Interviewer: A methionine sits in a loop at the heart of this site, on the HTH arsR-type domain-containing protein from Candidatus Tenderia electrophaga. Both chains are numbered sequentially.

The target is: MKSLGDALFTKTQQKVLGLLFNQPKMSFYTTEIMQLVNMGRGTVSRELDRLVATGVLKVSKKGNQIHYQADLNCPIYSELKSIVQKLSDFEDKYKRTSAQGISQTALKKLIKTYRINRLSLFGSAARGELSEDSDIDLLIEFENGQAPSLGEMIKLKDKFSRLFNGRNVDIATPTILNNPYRRKAIEKDMEVLYAA

The starting nanobody is: EVQLVESGGGLVQTGGSLRLSCTASGSIFSSFLSGWYRQVPGTQYELVAGIRKDGSLIYEDSVKGRFTISRDNAKNTLYLQMNSLKPEDTGMYYCAGLRASTLRASWGQGTQVTVSS

Computed backbone of the complex, before any changes:
Amino acid sequence: MKSLGDALFTKTQQKVLGLLFNQPKMSFYTTEIMQLVNMGRGTVSRELDRLVATGVLKVSKKGNQIHYQADLNCPIYSELKSIVQKLSDFEDKYKRTSAQGISQTALKKLIKTYRINRLSLFGSAARGELSEDSDIDLLIEFENGQAPSLGEMIKLKDKFSRLFNGRNVDIATPTILNNPYRRKAIEKDMEVLYAA
Amino acid sequence: EVQLVESGGGLVQTGGSLRLSCTASGSIFSSFLSGWYRQVPGTQYELVAGIRKDGSLIYEDSVKGRFTISRDNAKNTLYLQMNSLKPEDTGMYYCAGLRASTLRASWGQGTQVTVSS
């Protein structure tokens, strides 16, 4: 079954409008949009061109690059922003995890209790590509390399699952980076949530 | 959610300097894009200076050479050193960070910069 957004908009429209109208104060150039929505240049460029031509987006020039931004002068700006944000909230309920809403207080408590030196998100969650069935992949570095016992790791996994609104969490330690191909892939997409 | 608090704004004469600071309640400034935005009344927000995840820097043409962005990830703090200030630099300055994992930005509440003649 397709979502409400799919009934009204193409996938490209949803991703591009979602990015730009969820932070309408920001502007982005094409390669940033491609990276953030994980789509190719041709697809993104054609959509951006259409949205500029119809007055939904505006352009500005920064150095040698053209930046795109939601246009406050769009006649349906407020309505489109509201629609896009409601569709994004619906998607977040089913696809994107709680990472945007994780309690910083609870996170700091876990970091202190388990002596975490560095915590990173990687995989599909770090790329914003979670499906409803995808796990949250965490890379955790413990102080002095002293990982908790197996029993404590199970408890920690459960506590992180609660922090991520019940989603399943997979915890990796830095030994996963001993494989140079895994290291390259992980470090490319990795997003740091905490570093001492 | 990560909270951002700006400081360092104020009134300064043309040619003066200010240093803006933005402290975050959690790690955000090594994310996809972090930066300082300003709003001149009656206009949309514009990126003044930014730092991408790879460390590369972005400056608006009108501030290039006069403003310097930097960050201290251990302190969760983003800085903007503003030199040779002009009256057209007057505005409300906001820090922000965008995470690719959420496609959502966190914003501060802003700090006023006023440059007098």

How do they meet?

Designer: That methionine, target M26, touches binder Y37 and W107 in the framework and L98 and A105 in CDR3. Nearby, the target offers nonpolar F28 and L36 and acidic E32. All structures and binding effects here come from prediction rather than measurement.

Interviewer: What do R52L, L98N and A100Y do to the binder?

Designer: Predicted affinity falls sharply, so the start remains the baseline. In it, binder R52 in CDR2 forms a salt bridge with target E32, L98 lies against target M26, F28 and L36, and the A100 backbone bonds to target E191. Removing a charge and putting an amide on a greasy patch could both hurt, but the variant has no reliable placement to show it.

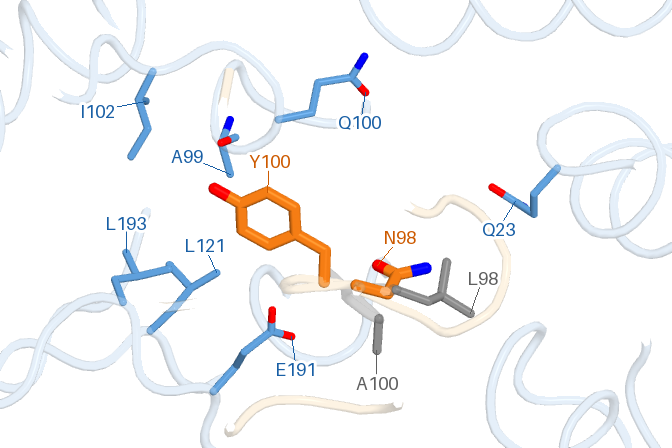
A100Y and L98N overlaid on the earlier pose near target Q23 and E191, with old side chains gray, new ones orange and target residues blue. In every panel, a dashed line is a polar contact in that particular model; the text counts only contacts that most of the models share.

Interviewer: And R52Y with L103Y?

Designer: The calculation disfavors the pair, and neither is kept. Binder Y52 hydrogen-bonds to target E32 but cannot pair charges with it, and loses target Y29. In CDR3, Y103 keeps the backbone bond to target Q23 but leaves target L36. Either loss might matter.

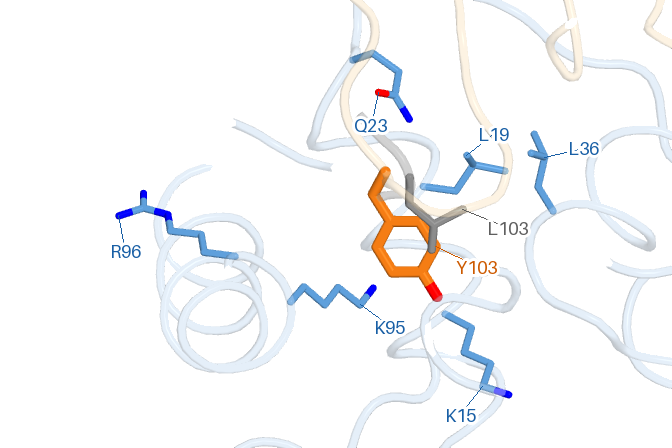
L103Y near target L19, Q23 and L36.

Interviewer: What about D54S and L98F?

Designer: Predicted binding is stronger, and this variant becomes the baseline. Binder F98 retains the leucine's partners and also reaches target L19 and Q23, so the larger ring probably fills this mostly nonpolar patch better. Position 54, in CDR2, has no lasting contact either way, though its share isn't isolated. Binder I58 also gains contact with target K62.

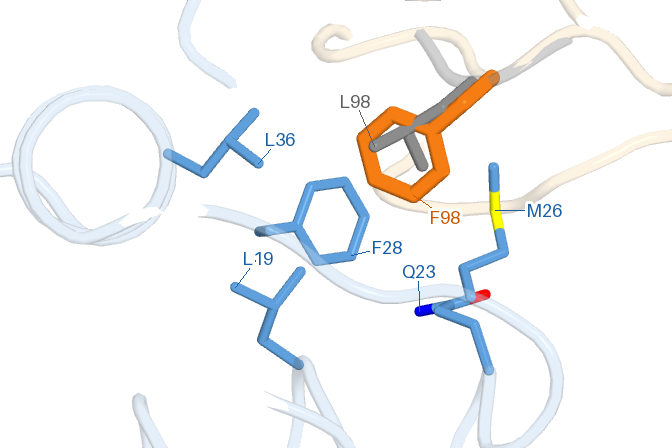
L98F among target L19, Q23, M26, F28 and L36.

Interviewer: How do L33K and L103Q fare?

Designer: Predicted affinity rises, and both join the baseline. In CDR1, binder L33 only grazes the target. K33 lays its chain along target M26 and F28, bonds to the S27 backbone and forms a salt bridge with E32. Lysine suits a greasy stretch ending in an acid. Binder Q103 keeps its bond to target Q23 and adds bonds to the backbones of target L36 and R127. Either substitution, or both, could be responsible.

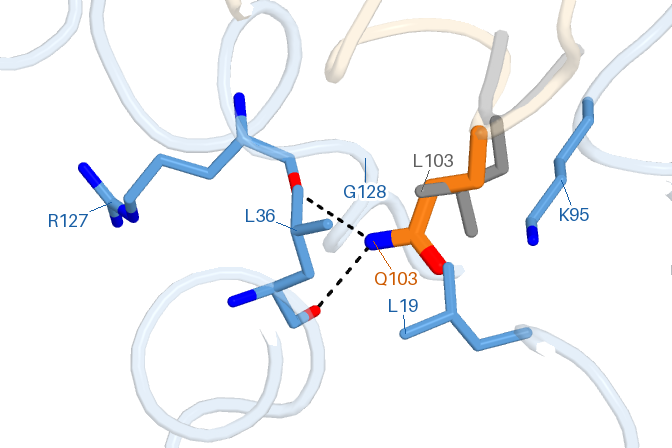
L103Q near target L36, R127 and G128.

Interviewer: What happens with F98L and R104K?

Designer: The variant is inferior by the score and is dropped. Leucine at binder 98 gives up target L19 and Q23. In CDR3, binder R104 rests against target N22 and pairs with D92, whereas K104 merely brushes target Q23. Keeping the charge evidently doesn't preserve the contact, though the smaller side chain at 98 may contribute to the loss.

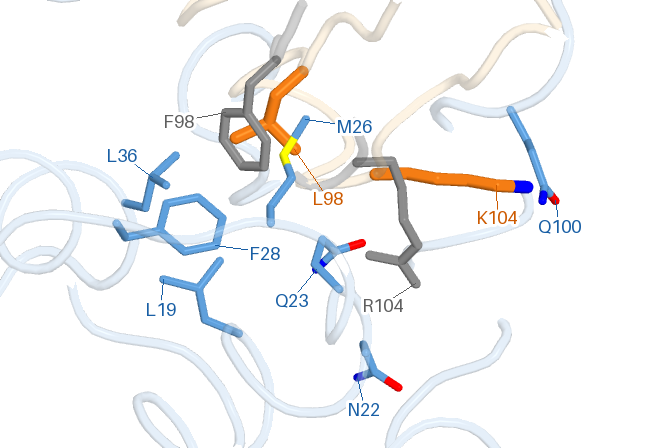
F98L and R104K with target L19, N22, Q23, M26, F28 and L36.

Interviewer: And F32V together with R52F?

Designer: They are predicted to be very harmful, so the baseline stands. Binder F32, in CDR1, covers target E32, Q35 and L36; valine reaches only L36. Binder F52 touches target Q35 but cannot make arginine's hydrogen bond to target Y29. CDR1 also loses its links to target E191 through L193. Lost coverage and lost polar bonding probably add up.

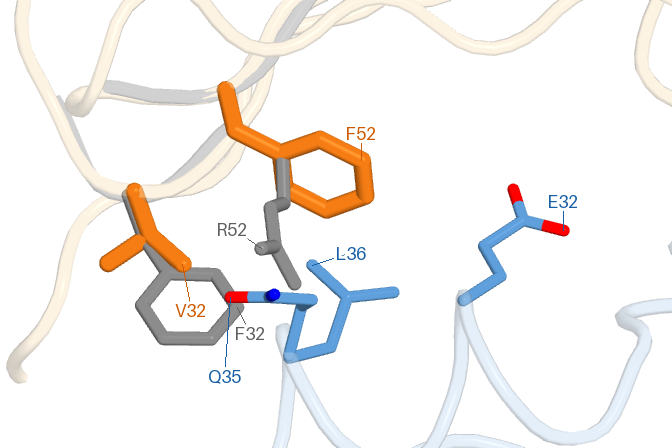
R52F and F32V near target E32, Q35 and L36, with the old binder overlaid on the new pose.

Interviewer: What is the effect of I58L and A100G?

Designer: Predicted binding is much weaker, and both are discarded. Binder 58, in CDR2, still touches target K62. Binder G100 loses alanine's backbone bond with target G128, and the nanobody shifts. Glycine may loosen CDR3, although leucine's different branching could matter too. New bonds from binder R104 to target N22 and D89 apparently don't compensate.

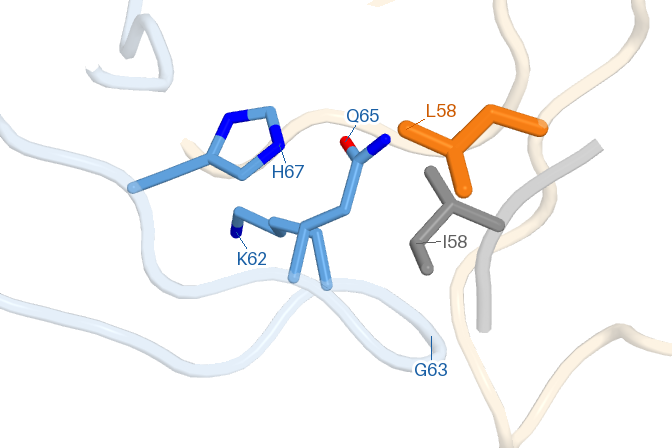
I58L near target K62, G63, Q65 and H67.

Interviewer: How about S30N, R99H and Q103T?

Designer: Predicted affinity falls, leaving the baseline unchanged. Binder 30, in CDR1, loses a faint touch on target V192, and H99, in CDR3, loses arginine's salt bridge with target E191. The shorter T103 only skims target Q23, without glutamine's hydrogen bonds. CDR1 again releases target E191 through L193. This variant alone can't say which loss counts.

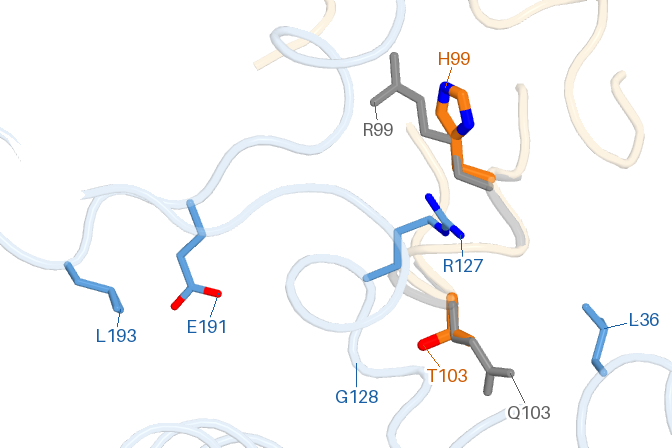
Q103T and R99H near target L36, R127 and E191.

Interviewer: What do F98Y and A100T bring?

Designer: They are predicted to be harmless but no real gain, and aren't adopted. Binder Y98 touches the same residues as phenylalanine, suggesting that the ring is what matters. T100 keeps the bond to target G128 and adds bonds to target A126 and E191. Meanwhile binder Q103 trades target Q23 and L36 for G128, which may cancel any benefit.

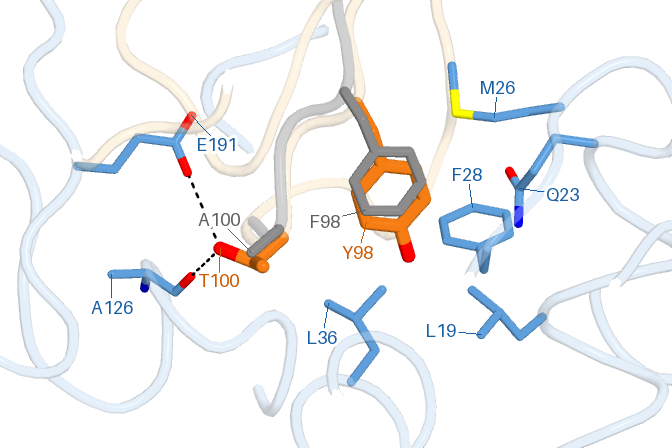
F98Y and A100T with target M26, F28, L36, A126 and E191.

Interviewer: And R104G with A105V?

Designer: This variant is disfavored by the calculation and set aside. Glycine at binder 104 has no side chain to offer target N22 or D92. V105 still touches target Q23 and M26 but lacks alanine's backbone bond to Q23. Its branched shape may fit poorly there, or the neighboring glycine may unsettle the loop.

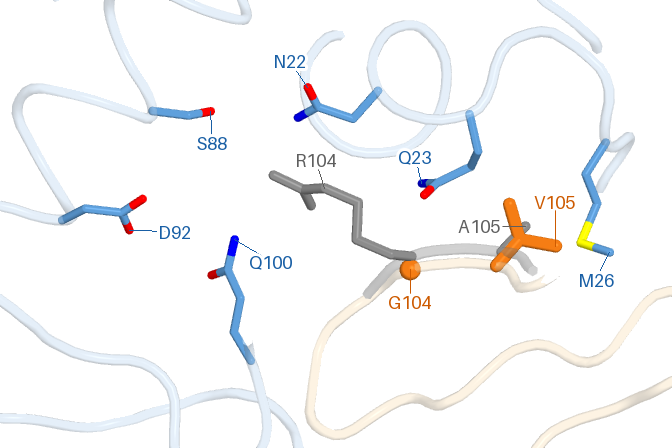
A105V and R104G near target N22, Q23, M26 and D92.

Interviewer: What comes of S30N, L57I and R99N?

Designer: The variant is superior by the score and becomes the baseline. Contacts explain little: none of the new residues holds the target steadily, and the links from binder R99 and CDR1 to target E191 through L193 disappear. Binder I58, beside the CDR2 substitution, does gain target Q65. The variant with Q103T loses those same links, so its trouble may lie at 103, though the two also differ at 57 and 99.

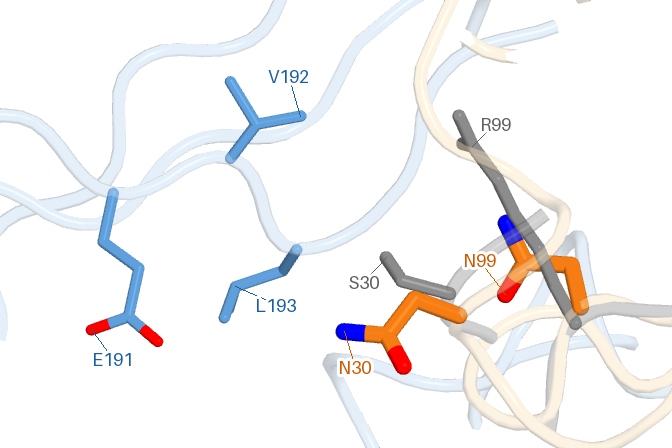
R99N and S30N near target E191, V192 and L193.

Interviewer: What about I58L, A96H and R104Y?

Designer: Predicted affinity falls steeply, and none is retained. In the baseline, binder I58 lies against target K62 and Q65, A96 at the base of CDR3 grazes target M26, and R104 touches target N22. Histidine might crowd the methionine, but with no dependable model of this complex, that is a guess.

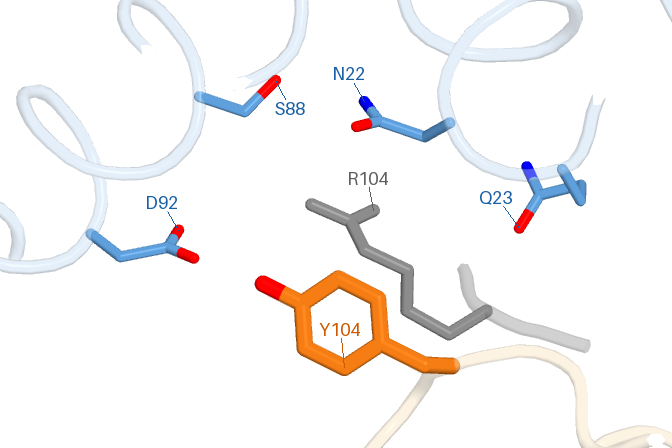
R104Y overlaid on the earlier pose near target N22, Q23, S88 and D92.

Interviewer: How do F32Y, K33A and R104P turn out?

Designer: The calculation strongly disfavors them, so the baseline holds. No convincing arrangement emerges. Alanine cannot supply binder K33's salt bridge to target E32, Y32 adds a hydroxyl to a ring that borders target L36, and proline replaces the arginine at target N22 while restricting the CDR3 backbone. The causes can't be separated.

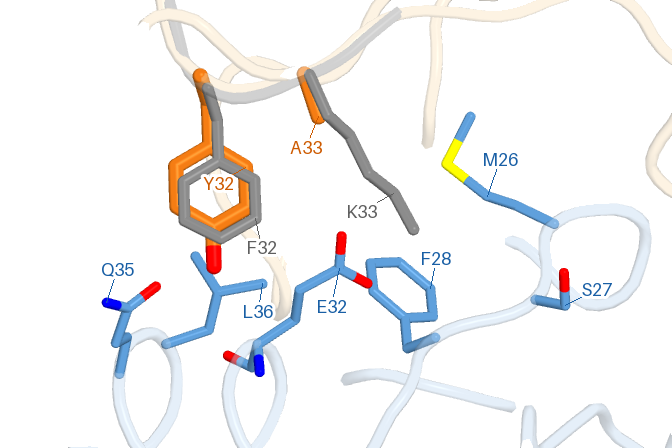
F32Y and K33A overlaid on the earlier pose near target M26, F28, E32 and L36.

Interviewer: And K33P, G97F and R104P?

Designer: Predicted binding is far weaker, and these are dropped too. The variant's position on the target is uncertain. The prolines remove the side chains that meet target E32 and N22 and may distort the loops. Binder G97, in CDR3, only just reaches target M26, and there may be no room for a ring.

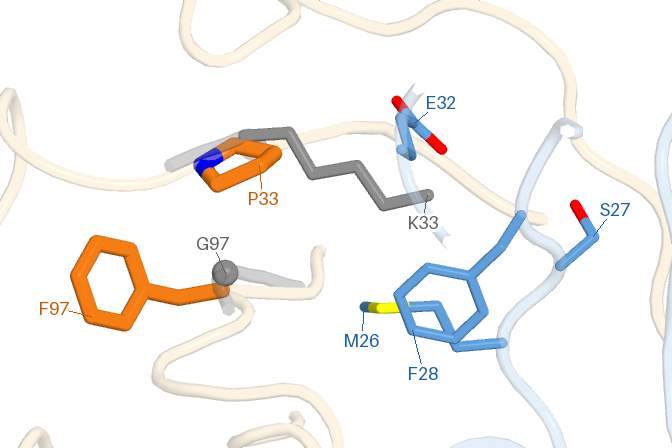
K33P and G97F overlaid on the earlier pose near target M26, S27, F28 and E32.

Interviewer: What do K33N, R52Y and R104Y do?

Designer: They are predicted to be harmful, and the baseline stays. The nanobody sits differently: binder N33 moves to target L36, and Y52 lies against target Q35 and L36. Both salt bridges to target E32 vanish, which plausibly explains the change. Binder Y104 keeps target N22, adds S88 and bonds to D89, so tyrosine can find partners there, at least in this arrangement.

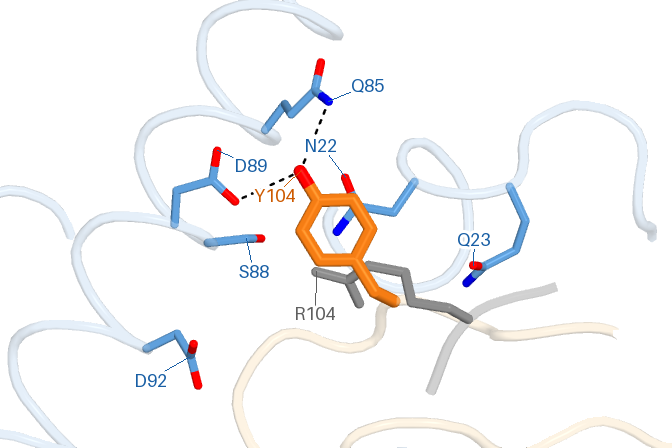
R104Y near target N22, S88, D89 and D92.

Interviewer: Which design comes out best overall?

Designer: The one carrying S30N, L33K, D54S, L57I, L98F, R99N and L103Q. Its predicted binding is much stronger than the start's, and its interface is modelled with confidence.

Its sequence is: EVQLVESGGGLVQTGGSLRLSCTASGSIFNSFKSGWYRQVPGTQYELVAGIRKSGSIIYEDSVKGRFTISRDNAKNTLYLQMNSLKPEDTGMYYCAGFNASTQRASWGQGTQVTVSS

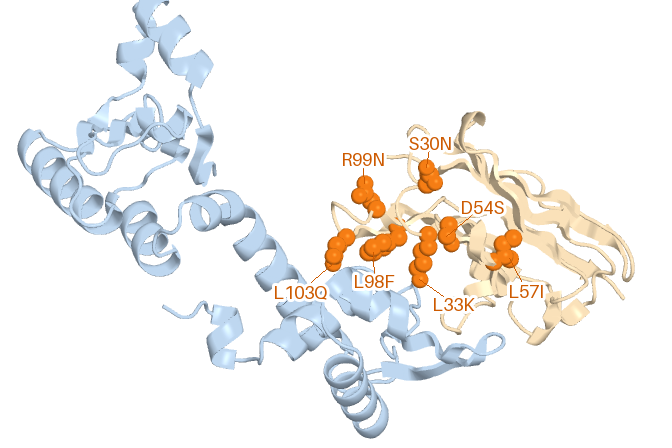
The final complex, target pale blue and binder pale orange, with side chains that differ from the start as orange spheres.

Interviewer: So what does this target want from a binder?

Designer: The predictions favor an aromatic ring at binder 98 against target L19, M26, F28 and L36, with framework Y37 and W107 also covering M26. They favor long, positive side chains, K33 and R52, at target E32, with F32 alongside. Binder Q103 and a small A105 suit the hydrogen bonding around target Q23 and L36, while R104 meets target N22 and I58 meets target K62 and Q65. Contacts with target E191 through L193 appear dispensable.

Since substitutions come in groups, the warnings are inferences. The predictions argue against removing the positive charges near target E32, shrinking the rings at binder 32 or 98, adding bulk at 96 or 97, and putting glycine or proline at the contacting loop positions.